# A minibinder against cysteine dioxygenase type I

The binder covered an arginine-rich surface of cysteine dioxygenase type I from Rhodanobacteraceae, formed by the N-terminal helix, the end of a later helix and the neighbouring strands. The binder itself was a helical protein of 88 residues.

Target sequence: MANHRQSLKALRHIALAHCRGEHPDLATLARELGSAVRCHPDGLDALAARVRTTHGPRIRPLRTGTAQLQLWLIAWPVNHTSVLHDHGARWGLEIPLHGALEIEAWRRQADGGEPLAHGRHWLGPGDALWFDADQSRLHRCRNLSGREAALSLHVFGEAPGAGLPYAPSPSTRQRMPPSRSAIAGPLPG

Starting binder: MSELLRKAKQLLAILQEKAAAGGDPDYRELADSLEEAIDAIEADPESESHYEDGEDVLEDAAELFEEFQDAVDELHELIDEALRRINQ

Predicted starting complex, target first:
């Protein structure tokens, strides 16, 4: 088995082990995924080198065997900024595998006004950010590098809501463009 | 099942032909890995992990060589059907 496939299989196994039941311990999941990412730099660098982003972000849904868990591998082009979005999931975790991401946190105002900025998080490989459901929270992901694509793993309880470009059935998951305008994600926990 | 293996073996033959032509070394790695996945599925067609390993090889093929995307998409659908039957 090639090194990058072994690395991805290890991360998938950790996610599946923590997410068998209802709500995982997100802090423990974050630590175990982070440790695994830091233990697999060569495999994850090789994985990142294989993904093409010439037509925008690439989303690869990974098989989990259950509708209770969604696992997405996302490649971010150089200089890419996502739309502002929410996930609609009961919980979620995002972790860079290669490169770095800036994640903007935002909150919806109760009066329906423009969302307000609530911070920025700079994440390198193995640095996890997680959340529980809170429909007032929004986020935006950025790859600020002009030199290399970034790669991240996204773990969601249940299917993501209207906040992300969703993979349709597995047979069509590569045909959808990223993003829907002005869609919000929950804030980091 | 037999349609999945037939289509997978068609892709394997193409990869082996390209590897023999002396091009990109990734063709040989993909061919060897796909052959291993096919052999594993044939030996134990009820093992979900064998189909998952096969999917990982197929995703690599489409990422490295865009001309395989349509064949890979079809094979994913056939794997989905096989996995649904296993879980009934």

At the start, binder helix 2 faced the target's Arg5 and Arg50. Helix 3 laid a row of acids against target Arg5, Lys9, Arg12, Arg58 and Arg63, while helix 4 reached target Arg52 and Arg63.

All structures and shifts in binding were computed, and none was checked by measurement. Each step was made on the best design so far, called the current lead, and compared with it.

## Helices 3 and 4 along the target's strand and loop

Step 1 put aspartate in place of Glu59 and alanine in place of Glu66. For this variant, the predicted strength of binding grew. Glu59 had rested against target Arg60, whereas the shorter Asp59 formed a salt bridge with target Arg63. Ala66 gave up the glutamate's salt bridge to target Arg52.

The binder also shifted: its Asp53 met target Met1, its His76 hydrogen-bonded to target Arg63, and its Glu63 moved from target Val51 toward Arg60. Neither change could be credited alone, and both were carried forward.

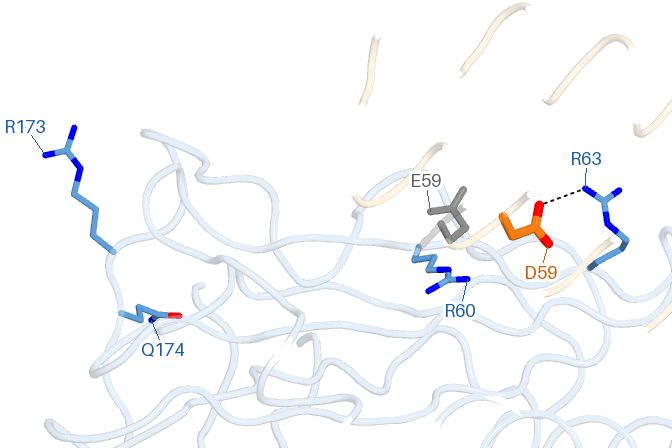
Aspartate in place of Glu59 near target Arg60 and Arg63, with the old side chain gray, the new one orange and target residues blue. Only one of the repeated predictions is pictured each time, with dashes for its possible hydrogen bonds; a bond that most other predictions lack is treated as absent in the text.

## Around the target's N-terminal helix

Step 2 placed glycine in place of Asp53. Scoring it suggested much poorer binding to the target. The aspartate had paired with target Lys9 and touched Met1, and without it the binder could not be placed reliably. Glycine removes the charge and tends to loosen a helix, so either effect may have contributed.

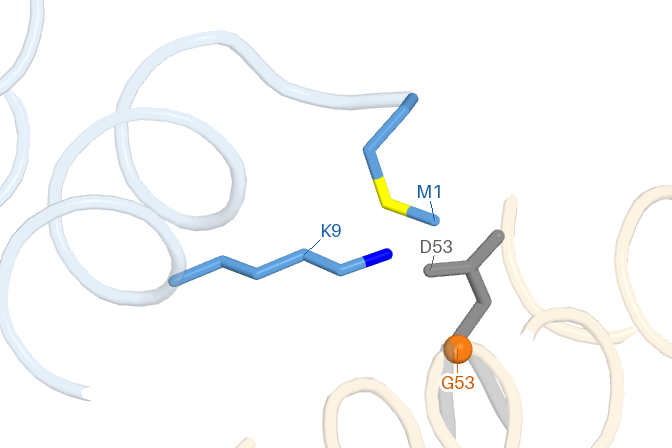
Glycine in place of Asp53, overlaid on the current lead's pose beside target Met1 and Lys9.

Step 3 combined glutamate in place of Asp56 with glutamate in place of Leu64. The short version: binding was predicted to be far worse. Position 56 lost its salt bridge to target Arg12 and lay against Arg5 instead. Glu64 paired with target Arg50, which the leucine had only grazed. Binder Ser49 gained a hydrogen bond to target Lys9, while binder Glu55 came away from target Arg63. The new polar contacts apparently did not make up for the losses.

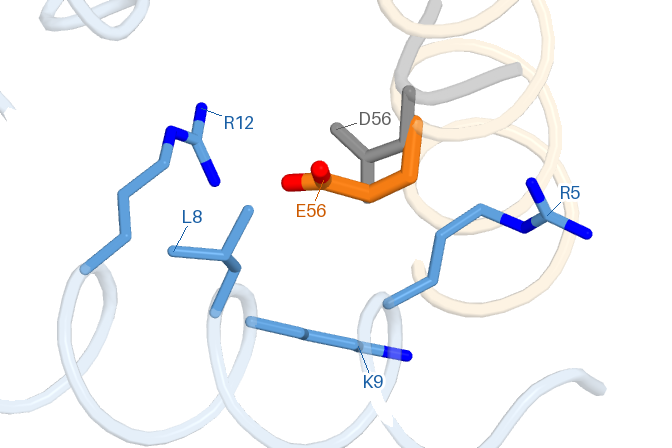
Glutamate in place of Asp56, with target Arg5, Leu8, Lys9 and Arg12.

Step 4 tried glutamate in place of Asp60. In silico, affinity declined relative to the current lead. Both acids hydrogen-bonded to target His4 and paired with Arg5, but the longer one exchanged a salt bridge with target Arg60 for one with Arg50. Binder Leu64 added a backbone hydrogen bond to target Arg52. Since the charge was unchanged, aspartate's shorter reach probably suited the site better.

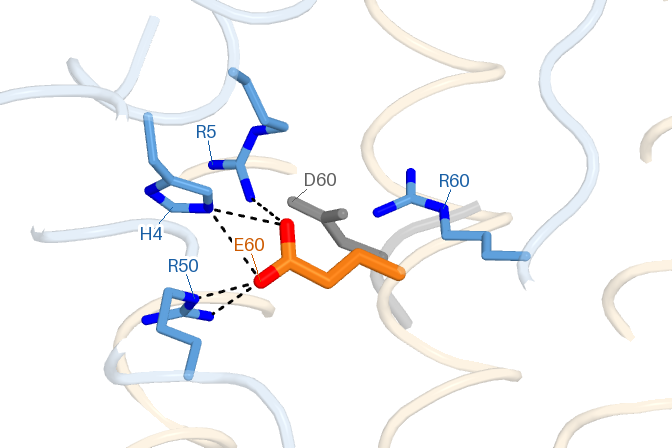
Glutamate in place of Asp60 among target His4, Arg5, Arg50 and Arg60.

Step 5 swapped in tyrosine in place of Ser33 and tryptophan in place of Asp53. The pair was predicted to leave a much weaker binder. No dependable arrangement of the complex emerged. Ser33 had hydrogen-bonded to target Arg5 and Asp53 had paired with target Lys9, so bulky rings may have been a poor match for one or both polar sites.

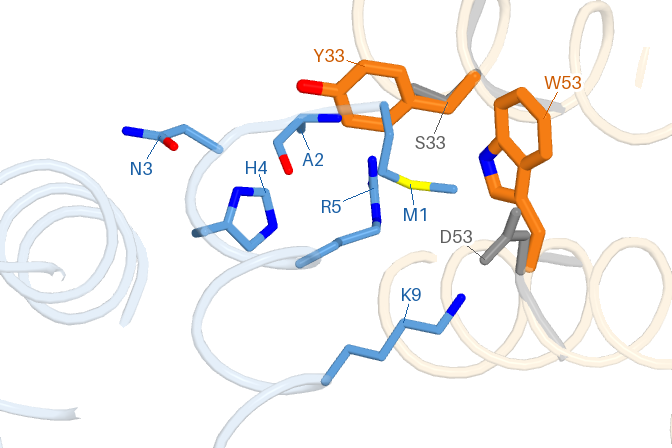
Tyrosine in place of Ser33 and tryptophan in place of Asp53, overlaid on the current lead's pose near target Met1, Arg5 and Lys9.

Step 6 put glutamate in place of Asp53 and phenylalanine in place of Leu64. As I read the prediction, this was a large loss for binding. Glutamate kept the charge that had paired with target Lys9, and the leucine had only brushed target Arg50 and Arg52, yet the binder's position became uncertain. The longer acid or the larger ring could have been responsible.

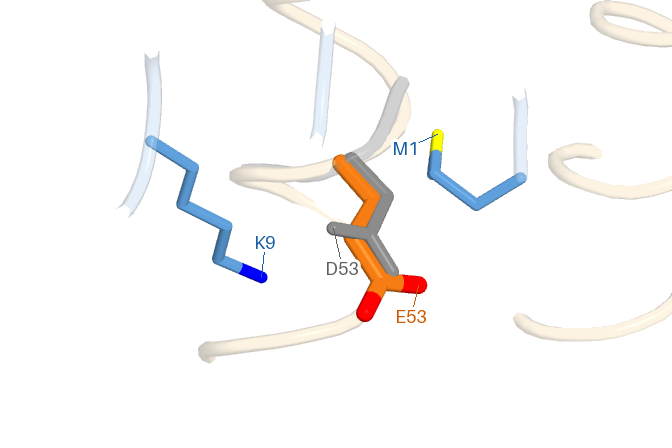
Glutamate in place of Asp53, overlaid on the current lead's pose beside target Met1 and Lys9.

Step 7 tested glutamate in place of Ser33. For this variant, the computed strength of binding shrank sharply. An acid might have been expected to turn the serine's hydrogen bond with target Arg5 into a salt bridge, but no trustworthy pose resulted. Binder Glu29 and Asp60 already engaged that arginine, perhaps leaving room only for a small, neutral neighbour.

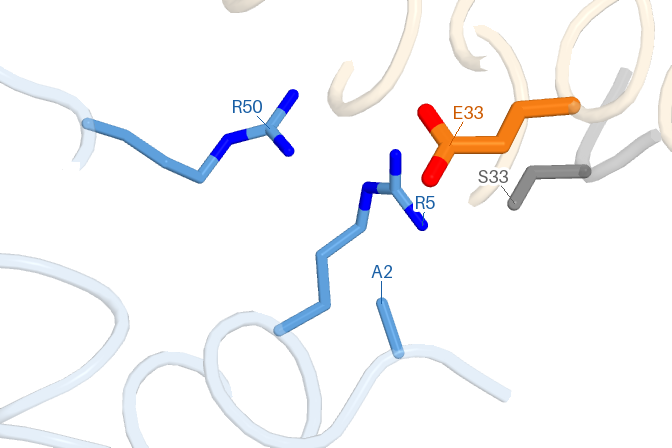
Glutamate in place of Ser33, with target Ala2, Arg5 and Arg50.

Step 8 paired leucine in place of Asp53 with alanine in place of Val57. Scoring them suggested far poorer binding to the target. Leucine could not form the salt bridge to target Lys9, and alanine offered less surface where the valine had leaned on target Arg5. The modelled complex was too uncertain to separate these effects. The design from step 1 remained the current lead.

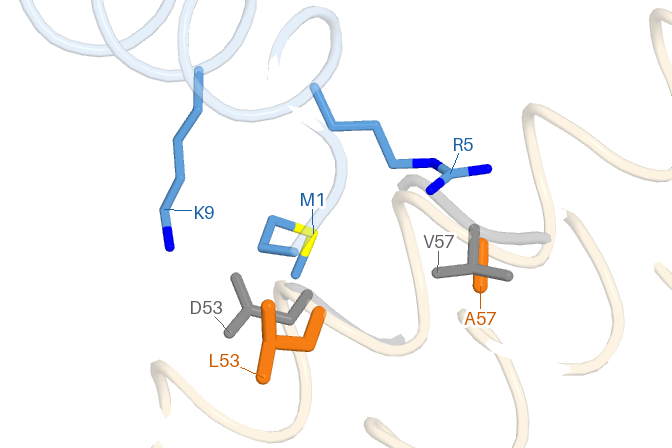
Leucine in place of Asp53 and alanine in place of Val57, overlaid on the current lead's pose near target Met1, Arg5 and Lys9.

## Around target Arg63

Step 9 introduced aspartate in place of His76. In short, the prediction was much worse binding. The histidine had lain against target Arg63 and hydrogen-bonded to it, while the variant found no well-defined place on the target. With binder Glu55 and Asp59 already at that arginine, another carboxylate may have crowded like charges together.

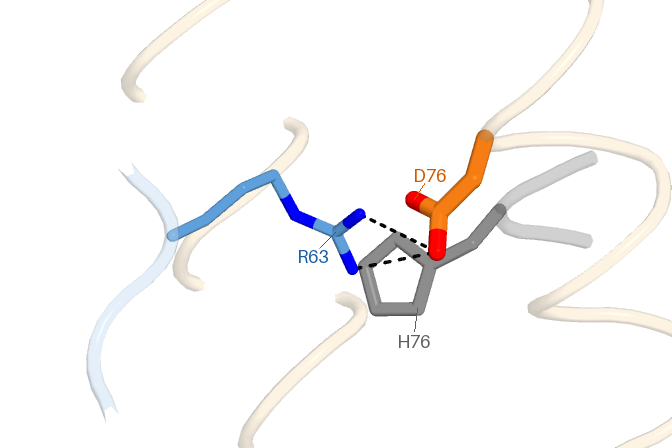
Aspartate in place of His76 beside target Arg63.

Step 10 put serine in place of Glu52 and glutamine in place of Glu55. In silico, affinity improved over the current lead. Glu52 had only skimmed target His13, and Ser52 made no lasting contact. Gln55 lay against target Arg63 as the glutamate had. The contacts did not explain the gain, although shedding acids that formed no salt bridge may have eased repulsion within the binder. Both changes were kept.

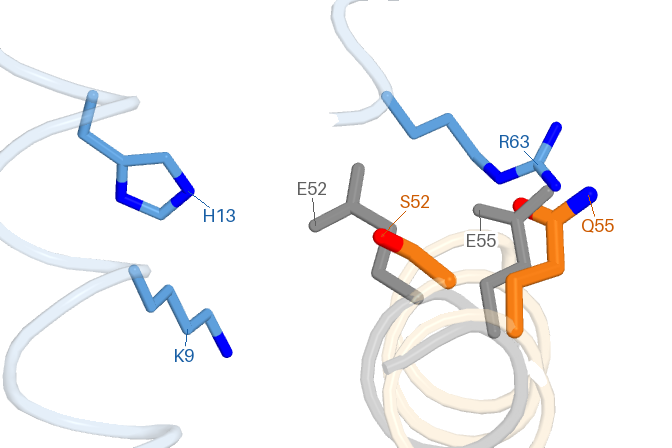
Serine in place of Glu52 and glutamine in place of Glu55, with target Lys9, His13 and Arg63.

Step 11 swapped in lysine in place of Asp56 and histidine in place of Asp59. This was predicted to leave a far weaker binder. The changes removed the acids that had paired with target Arg12 and Arg63, and the lysine brought positive charge toward an already positive surface. That plausibly explained why the binder no longer settled into a clear pose.

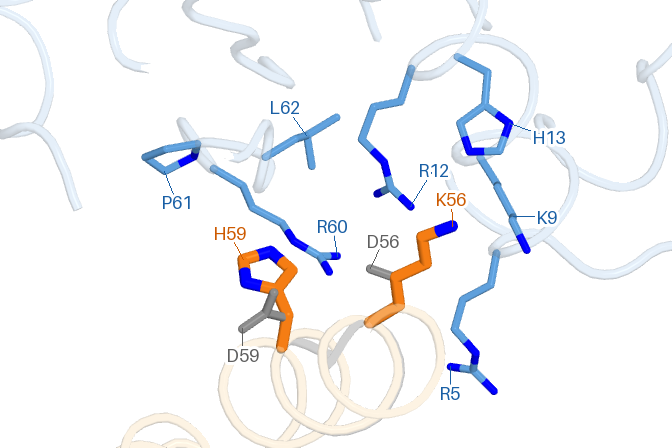
Lysine in place of Asp56 and histidine in place of Asp59, overlaid on the current lead's pose near target Arg12, Arg60 and Pro61.

Step 12 combined glutamate in place of Gln55 with aspartate in place of His76. I read the computed result as a heavy loss for binding. Both original residues had touched target Arg63, and the variant could not be positioned with confidence. It amounted to the step 9 variant with Ser52 added, so that serine did not rescue this cluster of acids.

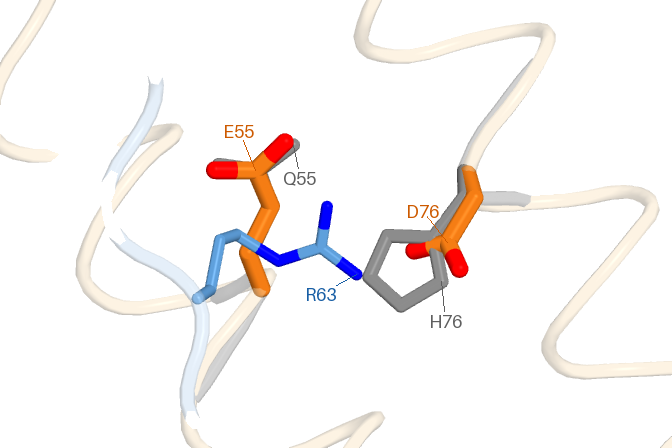
Glutamate in place of Gln55 and aspartate in place of His76, overlaid on the current lead's pose beside target Arg63.

## The target strand from Arg58 to Arg63 and its surroundings

Step 13 put arginine in place of Glu29 and glutamine in place of Glu63. For this variant, the predicted strength of binding fell steeply. Glu29 had bridged target Arg5 and Arg50, while Glu63 had paired with target Arg58 and rested on Arg60. No reliable complex was obtained. Reversing a charge between arginines seemed the likelier cause, but neither change was tested alone.

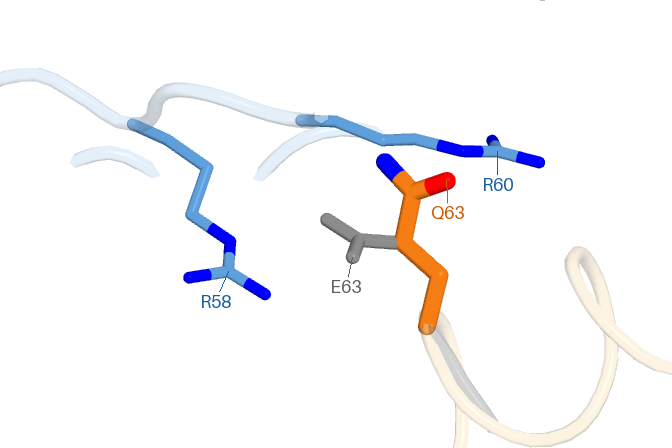
Glutamine in place of Glu63, overlaid on the current lead's pose near target Arg58 and Arg60.

Step 14 tried asparagine in place of His76. Scoring it suggested better binding to the target. The asparagine lost the histidine's hydrogen bond and only grazed target Arg63, so the contacts did not account for the improvement. Aspartate, of nearly the same size, had fared far worse here, which pointed to its charge as the likely problem. Asn76 joined the current lead.

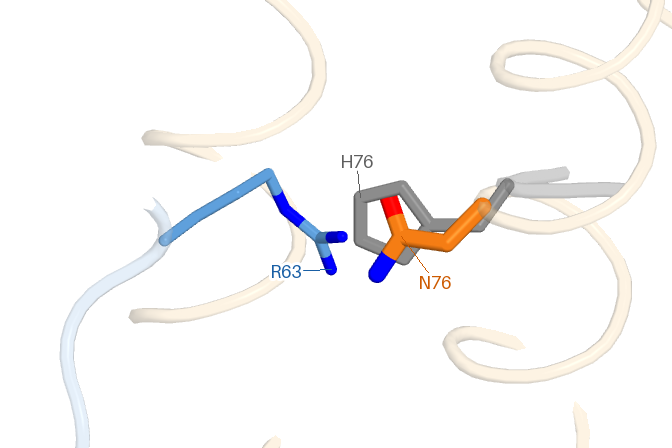
Asparagine in place of His76 beside target Arg63.

Step 15 introduced phenylalanine in place of Glu63. The short version: predicted binding was better. The salt bridge to target Arg58 disappeared, but the ring settled against target Leu47, Val51, Ile59, Leu73 and Ala75, as well as Arg58 and Arg60. The residue also made a backbone hydrogen bond with target Arg58.

Nearby, binder Asp59 gained packing against target Arg60 and Pro61, and binder Asp60 against target His4, while binder Glu29 lost its bridge to target Arg50. Covering a nonpolar pocket was probably worth more than the lost ion pairs, which must compete with water. Phe63 was carried forward.

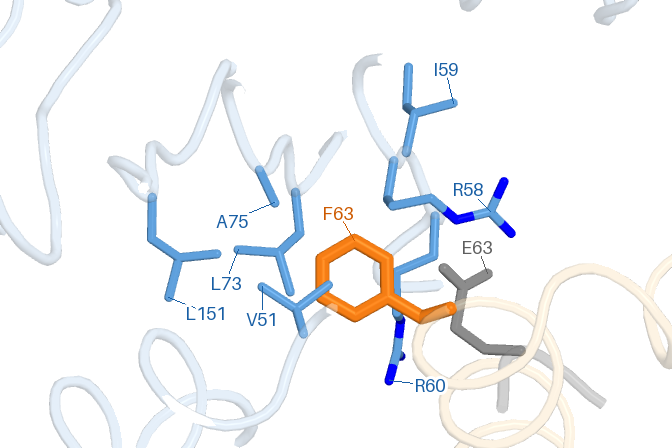
Phenylalanine in place of Glu63, with target Val51, Arg58, Ile59, Arg60, Leu73, Ala75 and Leu151.

Step 16 tested leucine in place of Ala66. In silico, affinity was about on par with the current lead. The leucine lay against target Arg58, which the alanine had scarcely reached, but extra contact with a flexible arginine apparently added little. Ala66 stayed.

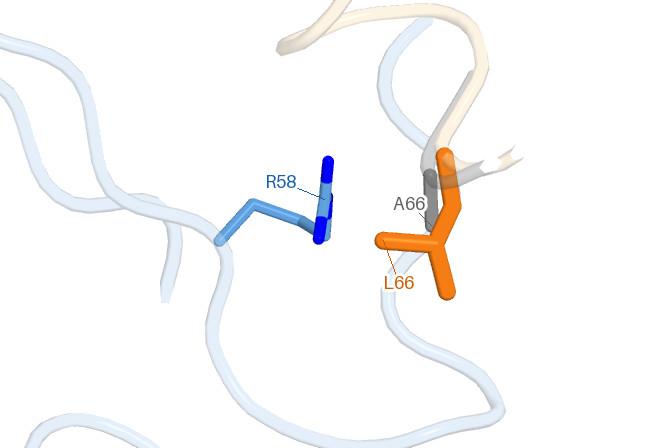
Leucine in place of Ala66 beside target Arg58.

## The whole interface

The design from step 15 was the best overall, with a confidently modelled interface and predicted binding far better than at the start. It differed from the starting binder by Ser52, Gln55, Asp59, Phe63, Ala66 and Asn76.

Final binder: MSELLRKAKQLLAILQEKAAAGGDPDYRELADSLEEAIDAIEADPESESHYSDGQDVLDDAAFLFAEFQDAVDELNELIDEALRRINQ

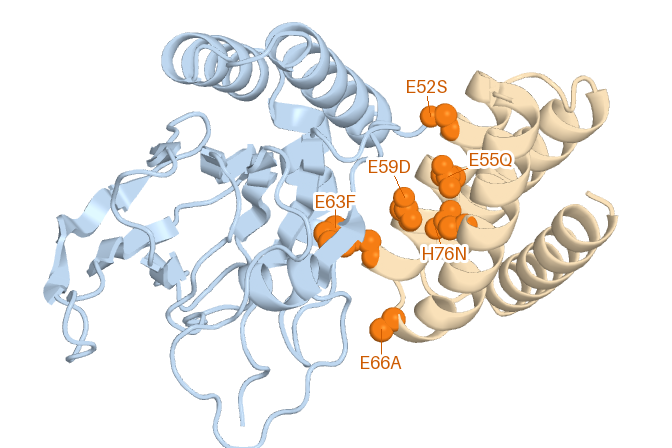
The final complex, with the target pale blue, the binder pale orange and the side chains that differ from the start as orange spheres.

The predictions favored a binder that combined well-placed acids with a nonpolar anchor. On helix 3, they favored aspartate at position 53 for target Lys9, at 56 for target Arg12 and Arg60, at 59 for target Arg60 and Arg63, and at 60 for target His4, Arg5 and Arg60. Of these, only positions 53 and 60 were changed singly. Phenylalanine at binder position 63 supplied the anchor, with neighbouring Leu64 against target Arg50 and Val51.

On helix 2, the favored design kept a small serine at 33 and an acid at 29 facing target Arg5, with Asp26 paired to target Arg50. Beside target Arg63, it carried neutral amides at binder positions 55 and 76. Position 66 accepted alanine or leucine about equally.

The predictions disfavored variants that removed, reversed or lengthened the salt-bridging aspartates, as well as those that added an acid at binder position 33 or 76. Even on this positive surface, extra negative charge was best avoided where the nearest arginine already had acidic partners.